Scientist: The target is a LytTR family transcriptional regulator from Bacteroidota, with this sequence: MLIPASTSSASDASDSVLQLYFRGSRQHVFQASDLVCLQGDGNYTWLHWRNRPSIIMPKTLKQLAGMLPADGFVRVHRNSIVNCEYIERVERLKTGLGAIHLLNGTVVPVSRRRWEVISELLCNA

The starting design is a 65-residue minibinder: SLVEEYVEKMKEIVALKGELSPDELILKMNEAFKEGKRKIKEAGLPKENINMIVQYYFYFIDLIL

Predicted starting complex, target first:
Amino acid sequence: MLIPASTSSASDASDSVLQLYFRGSRQHVFQASDLVCLQGDGNYTWLHWRNRPSIIMPKTLKQLAGMLPADGFVRVHRNSIVNCEYIERVERLKTGLGAIHLLNGTVVPVSRRRWEVISELLCNA
Amino acid sequence: SLVEEYVEKMKEIVALKGELSPDELILKMNEAFKEGKRKIKEAGLPKENINMIVQYYFYFIDLIL
Repeated sequence: MLIPASTSSASDASDSVLQLYFRGSRQHVFQASDLVCLQGDGNYTWLHWRNRPSIIMPKTLKQLAGMLPADGFVRVHRNSIVNCEYIERVERLKTGLGAIHLLNGTVVPVSRRRWEVISELLCNA
Repeated sequence: SLVEEYVEKMKEIVALKGELSPDELILKMNEAFKEGKRKIKEAGLPKENINMIVQYYFYFIDLIL
């Protein structure tokens, strides 16, 4: 069972640490700032890192969202959460749909419903 | 079965421990997972088969970390 990260001692997203257990007896600790995006696929979620191979966690995107730092991550699609630090640019199509271009070349769709949240975050950054 | 085929591929990858770095092994395991999922979906098998290879992925990843 994965154990969610407890409280961070700092409010700064750059200092946040994400703790994961792969077998319950070994804890793997890494910086949330290295996590580029999360992409859910049913009962499992891909974690895409800046400088490491992606890995699968047997948790839903919703479950993992509760383990992320309060700031710096935004849910842009039912199946996708992105780290704002890695957003290169945001594109809006005529249909009202959007796409986020990440620094690693990944393009993540933005649902119509979530566009308002993303626009607010980008305008206030 | 396709699940058994996947497990045998993962065993082959784990056997390369010591020759390849953990990251190289993870990349190979990710490719095997994507292929196993693709075959299961193309065969029209129940989603529980995908859940099985997810559990095996987690097991084998732990052996190389």

Where does it sit?

Colleague: Its second and third helices lie against target strands bearing Tyr44, Trp46 and Ile56, and loops bearing Phe22, Pro53 and Pro58. All structures and binding changes here are computed, not measured.

Scientist: What does isoleucine in place of Asp23 do, in the binder's second helix?

Colleague: Predicted binding is about the same, so the starting design remains the incumbent, our best so far. The salt bridge to target Arg52 goes, but contact with Pro53 stays, and binder Tyr57 gains contact with target Ile55, perhaps compensating.

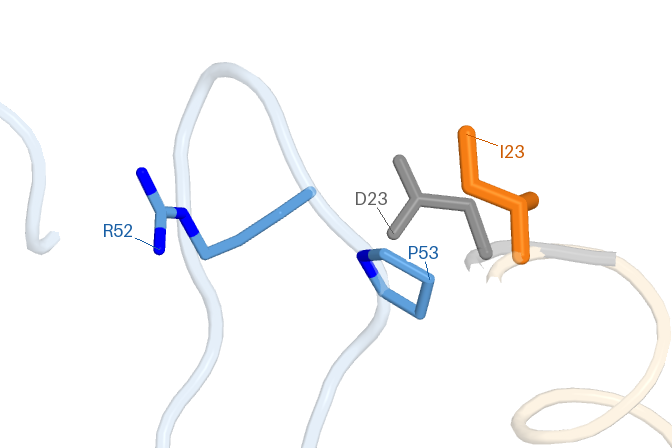
Isoleucine (orange) in place of Asp23 (gray), with target Arg52 and Pro53 in blue. The close-ups each come from a single predicted structure, whose polar contacts are dashed; a bond that most other predictions lack is treated as absent in the text.

Scientist: And phenylalanine in place of Ile26, a turn along?

Colleague: That is predicted to weaken binding, so isoleucine stays. Ile26 rests against target Pro53. The ring may be too bulky there, but this variant cannot be placed reliably, leaving the cause uncertain.

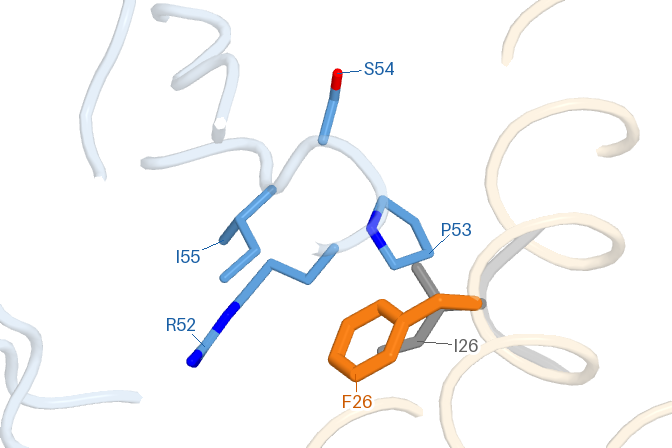
Phenylalanine in place of Ile26, with target Arg52, Pro53, Ser54 and Ile55.

Scientist: What about glutamate in place of Lys47, in the third helix?

Colleague: It is predicted to strengthen binding greatly, giving a new incumbent. Neither side chain touches the target consistently, so contacts don't explain it. The charge reversal might suit a site with several arginines.

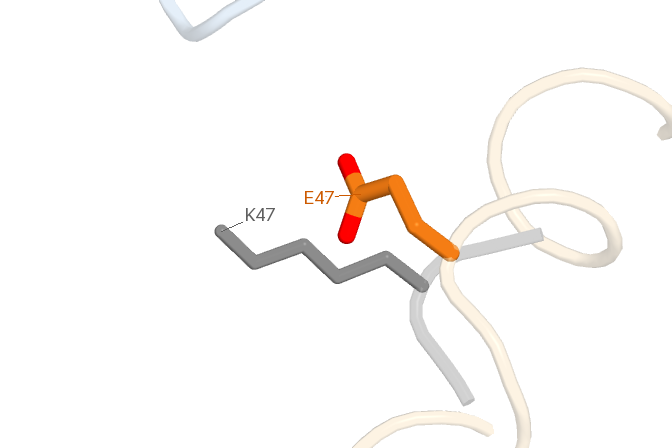
Glutamate in place of Lys47, with no target residue near enough to draw.

Scientist: With Glu47 kept, how does valine fare in place of Asp23?

Colleague: The prediction is weaker binding, and aspartate stays. Valine still meets target Pro53 but cannot pair with Arg52, and binder Leu27 loses its own contact with that proline. Those losses together may account for the drop.

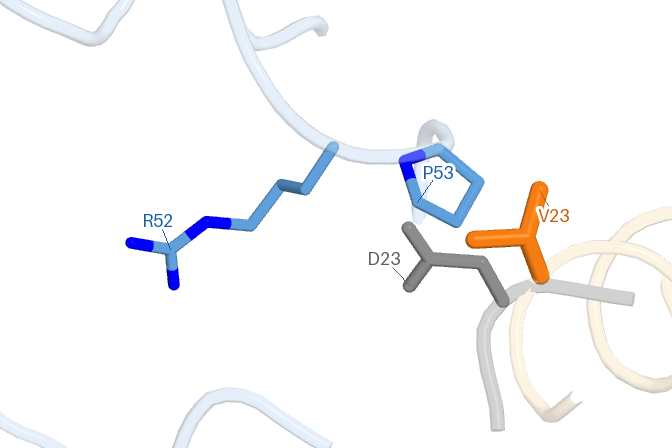
Valine in place of Asp23, beside target Arg52 and Pro53.

Scientist: Leucine in place of Phe58, in the third helix?

Colleague: Modelled binding holds level, so the incumbent stands. Leucine keeps target Phe22 and Pro58 but loses Met57. Elsewhere, gains such as a hydrogen bond from binder Asp62 to target His28 may offset losses that include the salt bridge to target Arg52.

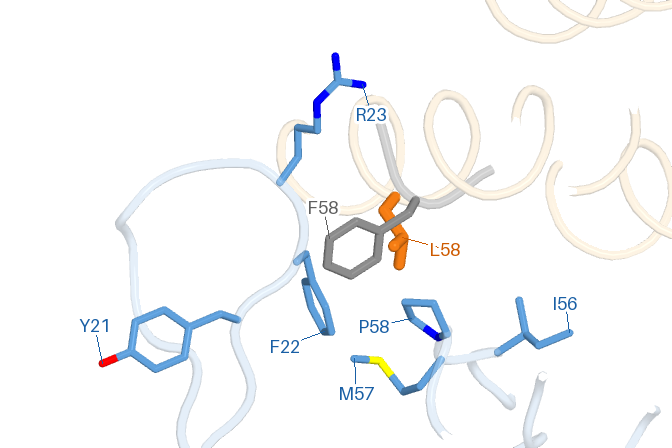
Leucine in place of Phe58, with target Phe22, Met57 and Pro58.

Scientist: And leucine in place of Ile61, further along that helix?

Colleague: This substitution is predicted to strengthen binding and joins the incumbent. Isoleucine has no consistent partner, whereas leucine nestles against target Phe22 and Ile55. Branching further from the backbone may help it reach that hydrophobic patch.

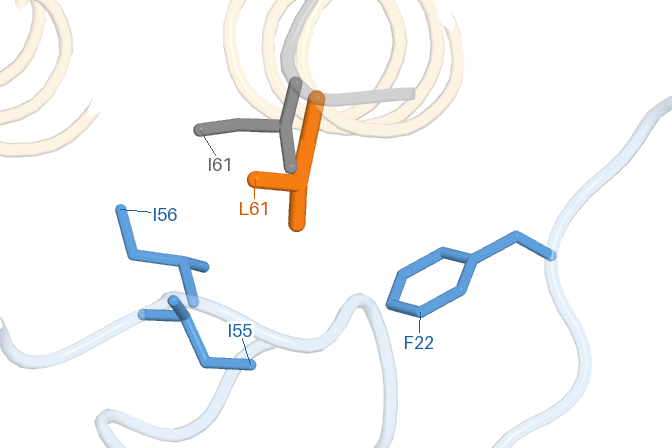
Leucine in place of Ile61, with target Phe22, Ile55 and Ile56.

Scientist: What comes of isoleucine in place of Val54, on the same helix?

Colleague: Binding is expected to weaken, so valine is retained. Valine touches target Tyr44 and Pro58, while isoleucine keeps only Tyr44, and binder Asp62 loses target Arg23. The extra bulk may unsettle the helix's fit in this design.

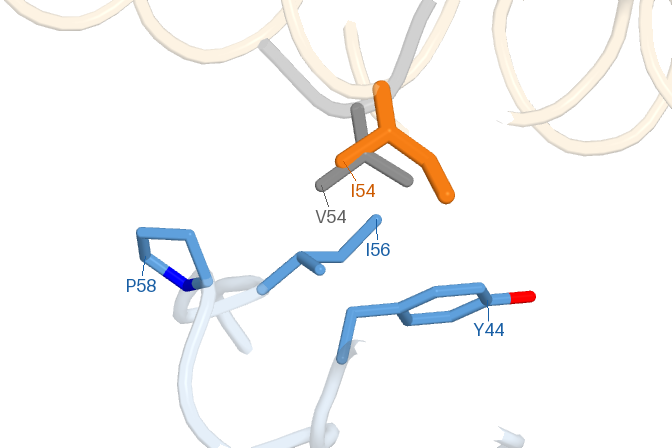
Isoleucine in place of Val54, near target Tyr44, Ile56 and Pro58.

Scientist: Serine in place of Asp62, near the binder's end?

Colleague: Little changes in predicted binding, and aspartate stays. Serine keeps contact with target Phe22 but loses Arg23, suggesting that an acid beside this arginine is dispensable.

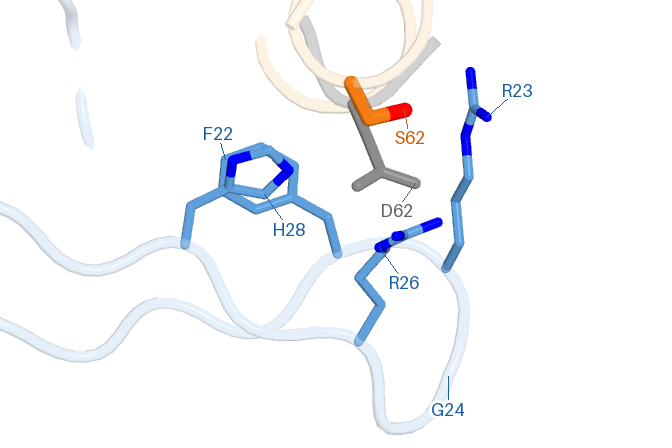
Serine in place of Asp62, with target Phe22, Arg23 and His28.

Scientist: What about alanine in place of Phe58?

Colleague: That step is predicted to strengthen binding, so Ala58 is carried forward with Glu47 and Leu61. Alanine gives up target Met57 yet still touches Phe22 and Pro58. Binder Asp62 trades its contacts with target Phe22 and Arg23 for a hydrogen bond to His28. That bond also appears with Leu58, without benefit, so the likelier explanation is that a small side chain lets the helix settle better.

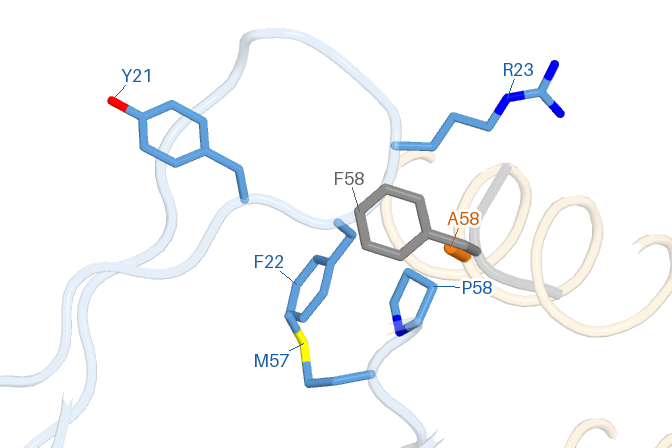
Alanine in place of Phe58, with target Phe22, Met57 and Pro58.

Scientist: Tyrosine in place of Gln55, a turn earlier?

Colleague: Computed binding is much the same, and the incumbent stands. Glutamine only grazes target Arg23 and Pro58. Tyrosine lies against the arginine, as aromatic rings often do, without evident benefit.

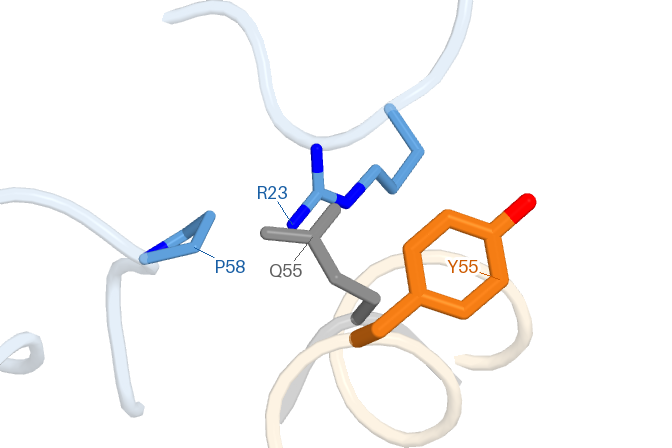
Tyrosine in place of Gln55, beside target Arg23 and Pro58.

Scientist: And serine in place of the binder's Leu61?

Colleague: No clear change in binding is predicted, so leucine stays. Serine loses target Ile55 and merely brushes Phe22, and binder Asp23 loses its salt bridge. The contacts don't explain this tolerance, which cautions against treating leucine's packing as essential.

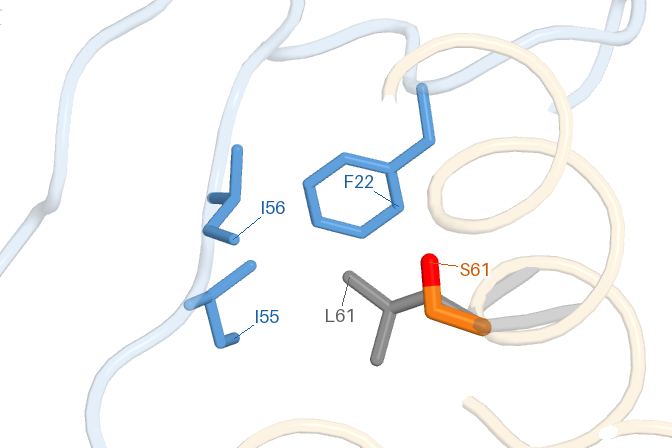
Serine in place of Leu61, with target Phe22, Ile55 and Ile56.

Scientist: How about alanine in place of Val54?

Colleague: It leaves predicted binding about level and is not kept. Alanine holds target Tyr44 but loses Pro58, and binder Tyr57 loses its hydrogen bond to the backbone of target Ile56. Binder Ile50, Asn51 and Gln55 pick up target Tyr44, Asn43 and Pro58 respectively, which may compensate.

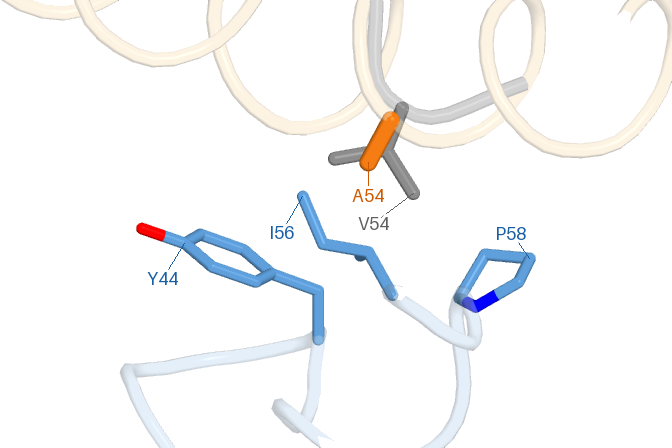
Alanine in place of Val54, near target Tyr44, Ile56 and Pro58.

Scientist: Back on the second helix, tyrosine in place of Asp23?

Colleague: It is predicted to weaken binding greatly, so aspartate remains. Tyrosine leaves target Arg52 and Pro53 for Phe30, and the binder shifts. Its Ile26 and Leu27 come off target Pro53, while its Asn30 moves from target Trp46 to Ile55 and Ile56. The large ring seems incompatible with the original seating.

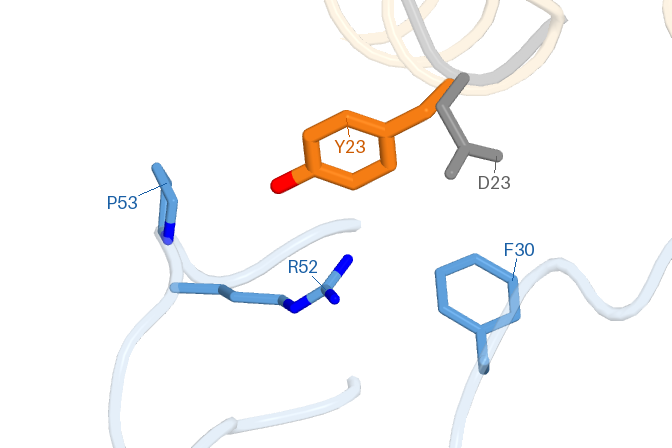
Tyrosine in place of Asp23, with the old binder overlaid on the new pose and target Phe30, Arg52 and Pro53 shown.

Scientist: Methionine in place of Asn30, on that same helix?

Colleague: Weaker binding is predicted, and asparagine stays. Both lie against target Trp46, but methionine cannot reproduce the hydrogen bond to the backbone of target Ser54. That loss probably outweighs a new contact between binder Phe33 and the tryptophan.

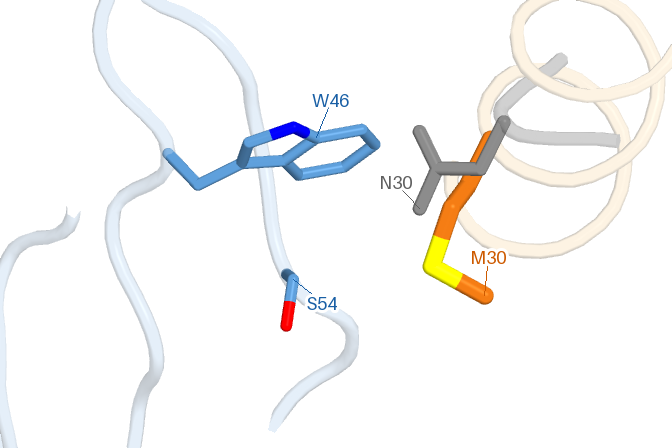
Methionine in place of Asn30, with target Trp46 and Ser54.

Scientist: What does serine do in place of the binder's Ala58?

Colleague: Expected binding barely moves, so alanine stays. Serine keeps target Pro58 and exchanges contact with Phe22 for a hydrogen bond to the backbone of Arg23. This fits the idea that small size matters here.

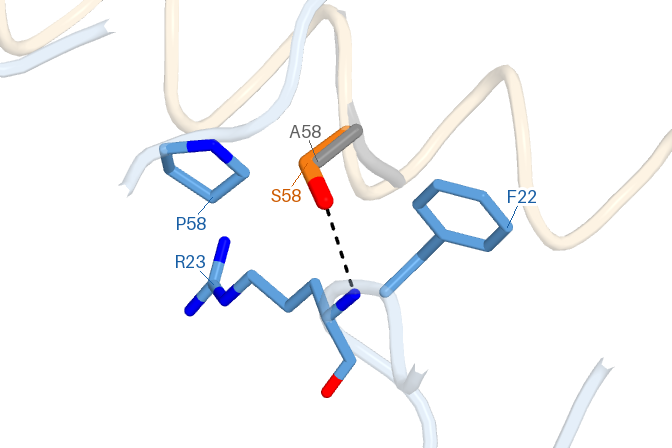
Serine in place of Ala58, with target Phe22, Arg23 and Pro58.

Scientist: Glutamine in place of Asn51, in the third helix?

Colleague: That step is predicted to be neutral, leaving the incumbent as it is. Either amide only skims target Asn43, so the added length finds no new partner.

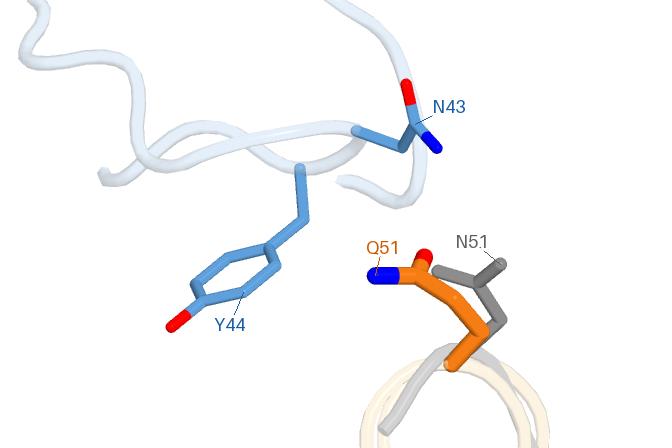
Glutamine in place of Asn51, near target Asn43 and Tyr44.

Scientist: Isoleucine in place of Tyr59, two turns on?

Colleague: Modelled binding is similar, and tyrosine stays. Both rest against target Arg23, so that contact apparently needs no aromatic ring.

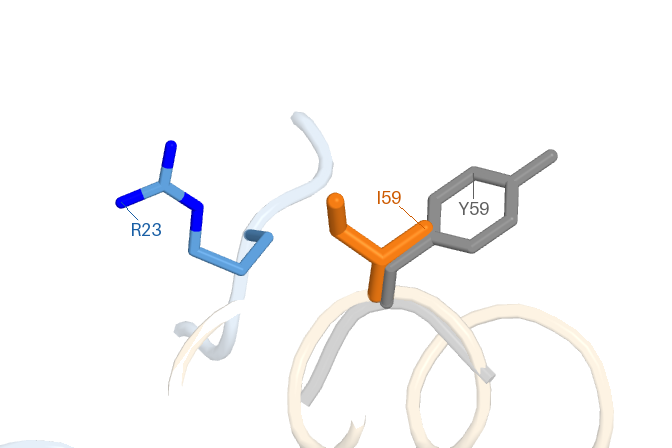
Isoleucine in place of Tyr59, beside target Arg23.

Scientist: And isoleucine in place of Val54, on the present incumbent?

Colleague: Predicted binding is about unchanged, so valine stays. Like valine, isoleucine now touches both target Tyr44 and Pro58, while binder Asn51 and Gln55 gain hydrogen bonds to target Asn43 and Arg23 respectively. The only difference from the earlier step with this substitution is Ala58, which may leave room for a larger neighbour.

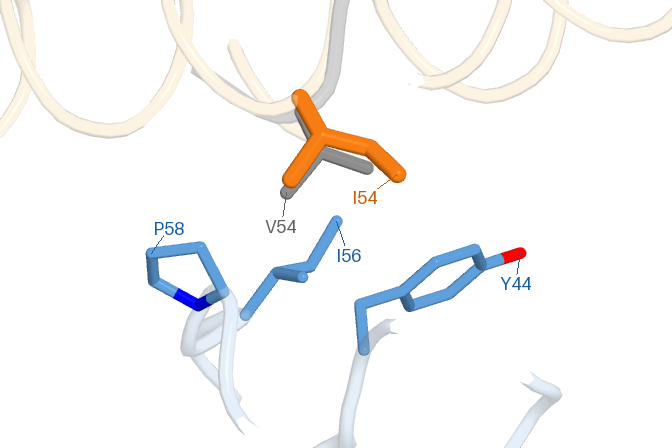
Isoleucine in place of Val54, with target Tyr44, Ile56 and Pro58.

Scientist: Which design comes out best overall?

Colleague: The one carrying Glu47, Ala58 and Leu61. Its interface is modelled confidently, and it is predicted to bind far more strongly than the start. Its sequence is: SLVEEYVEKMKEIVALKGELSPDELILKMNEAFKEGKRKIKEAGLPEENINMIVQYYAYFLDLIL

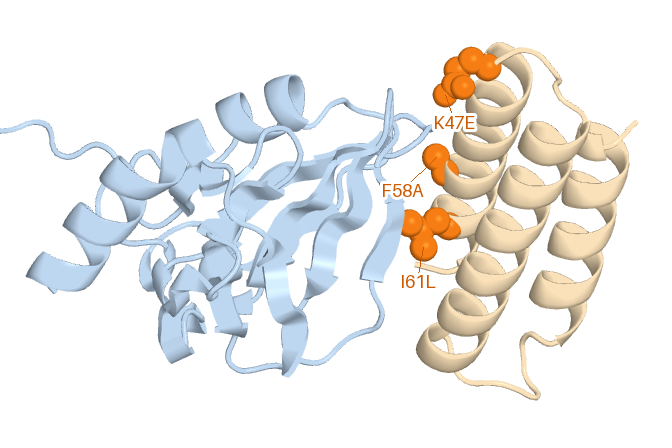
The final complex, with the target pale blue, the binder pale orange and the side chains that differ from the start as orange spheres.

Scientist: So what does this target want from a binder?

Colleague: The predictions favor two helices combining hydrophobic packing with well-placed polar groups. On the second helix, aliphatic Ile26 and Leu27 cover target Pro53, Phe33 meets target Tyr44 and Ile56, and Lys34 lies on target Trp46. Binder Asp23 and Lys37 pair with target Arg52 and Asp41, while the amide of Asn30 bonds to the target backbone.

From the third helix onward, they favor a compact residue at 54 against target Tyr44 and a small one, alanine or serine, at 58. Binder Tyr57 engages target Ile56, and Leu61 and Leu65 meet target Phe22, though serine is tolerated at 61. Positions 27, 33, 34, 37, 57 and 65 are never varied, so their roles rest on modelled contacts alone. Away from the contacts, glutamate is strongly preferred to lysine at 47, while 51, 55, 59 and 62 tolerate the substitutions tried.

The predictions argue against tyrosine at 23 above all, and also against valine there, although isoleucine is tolerated in the starting design. They likewise disfavor phenylalanine at 26 or 58, methionine at 30, and isoleucine at 54 alongside Phe58.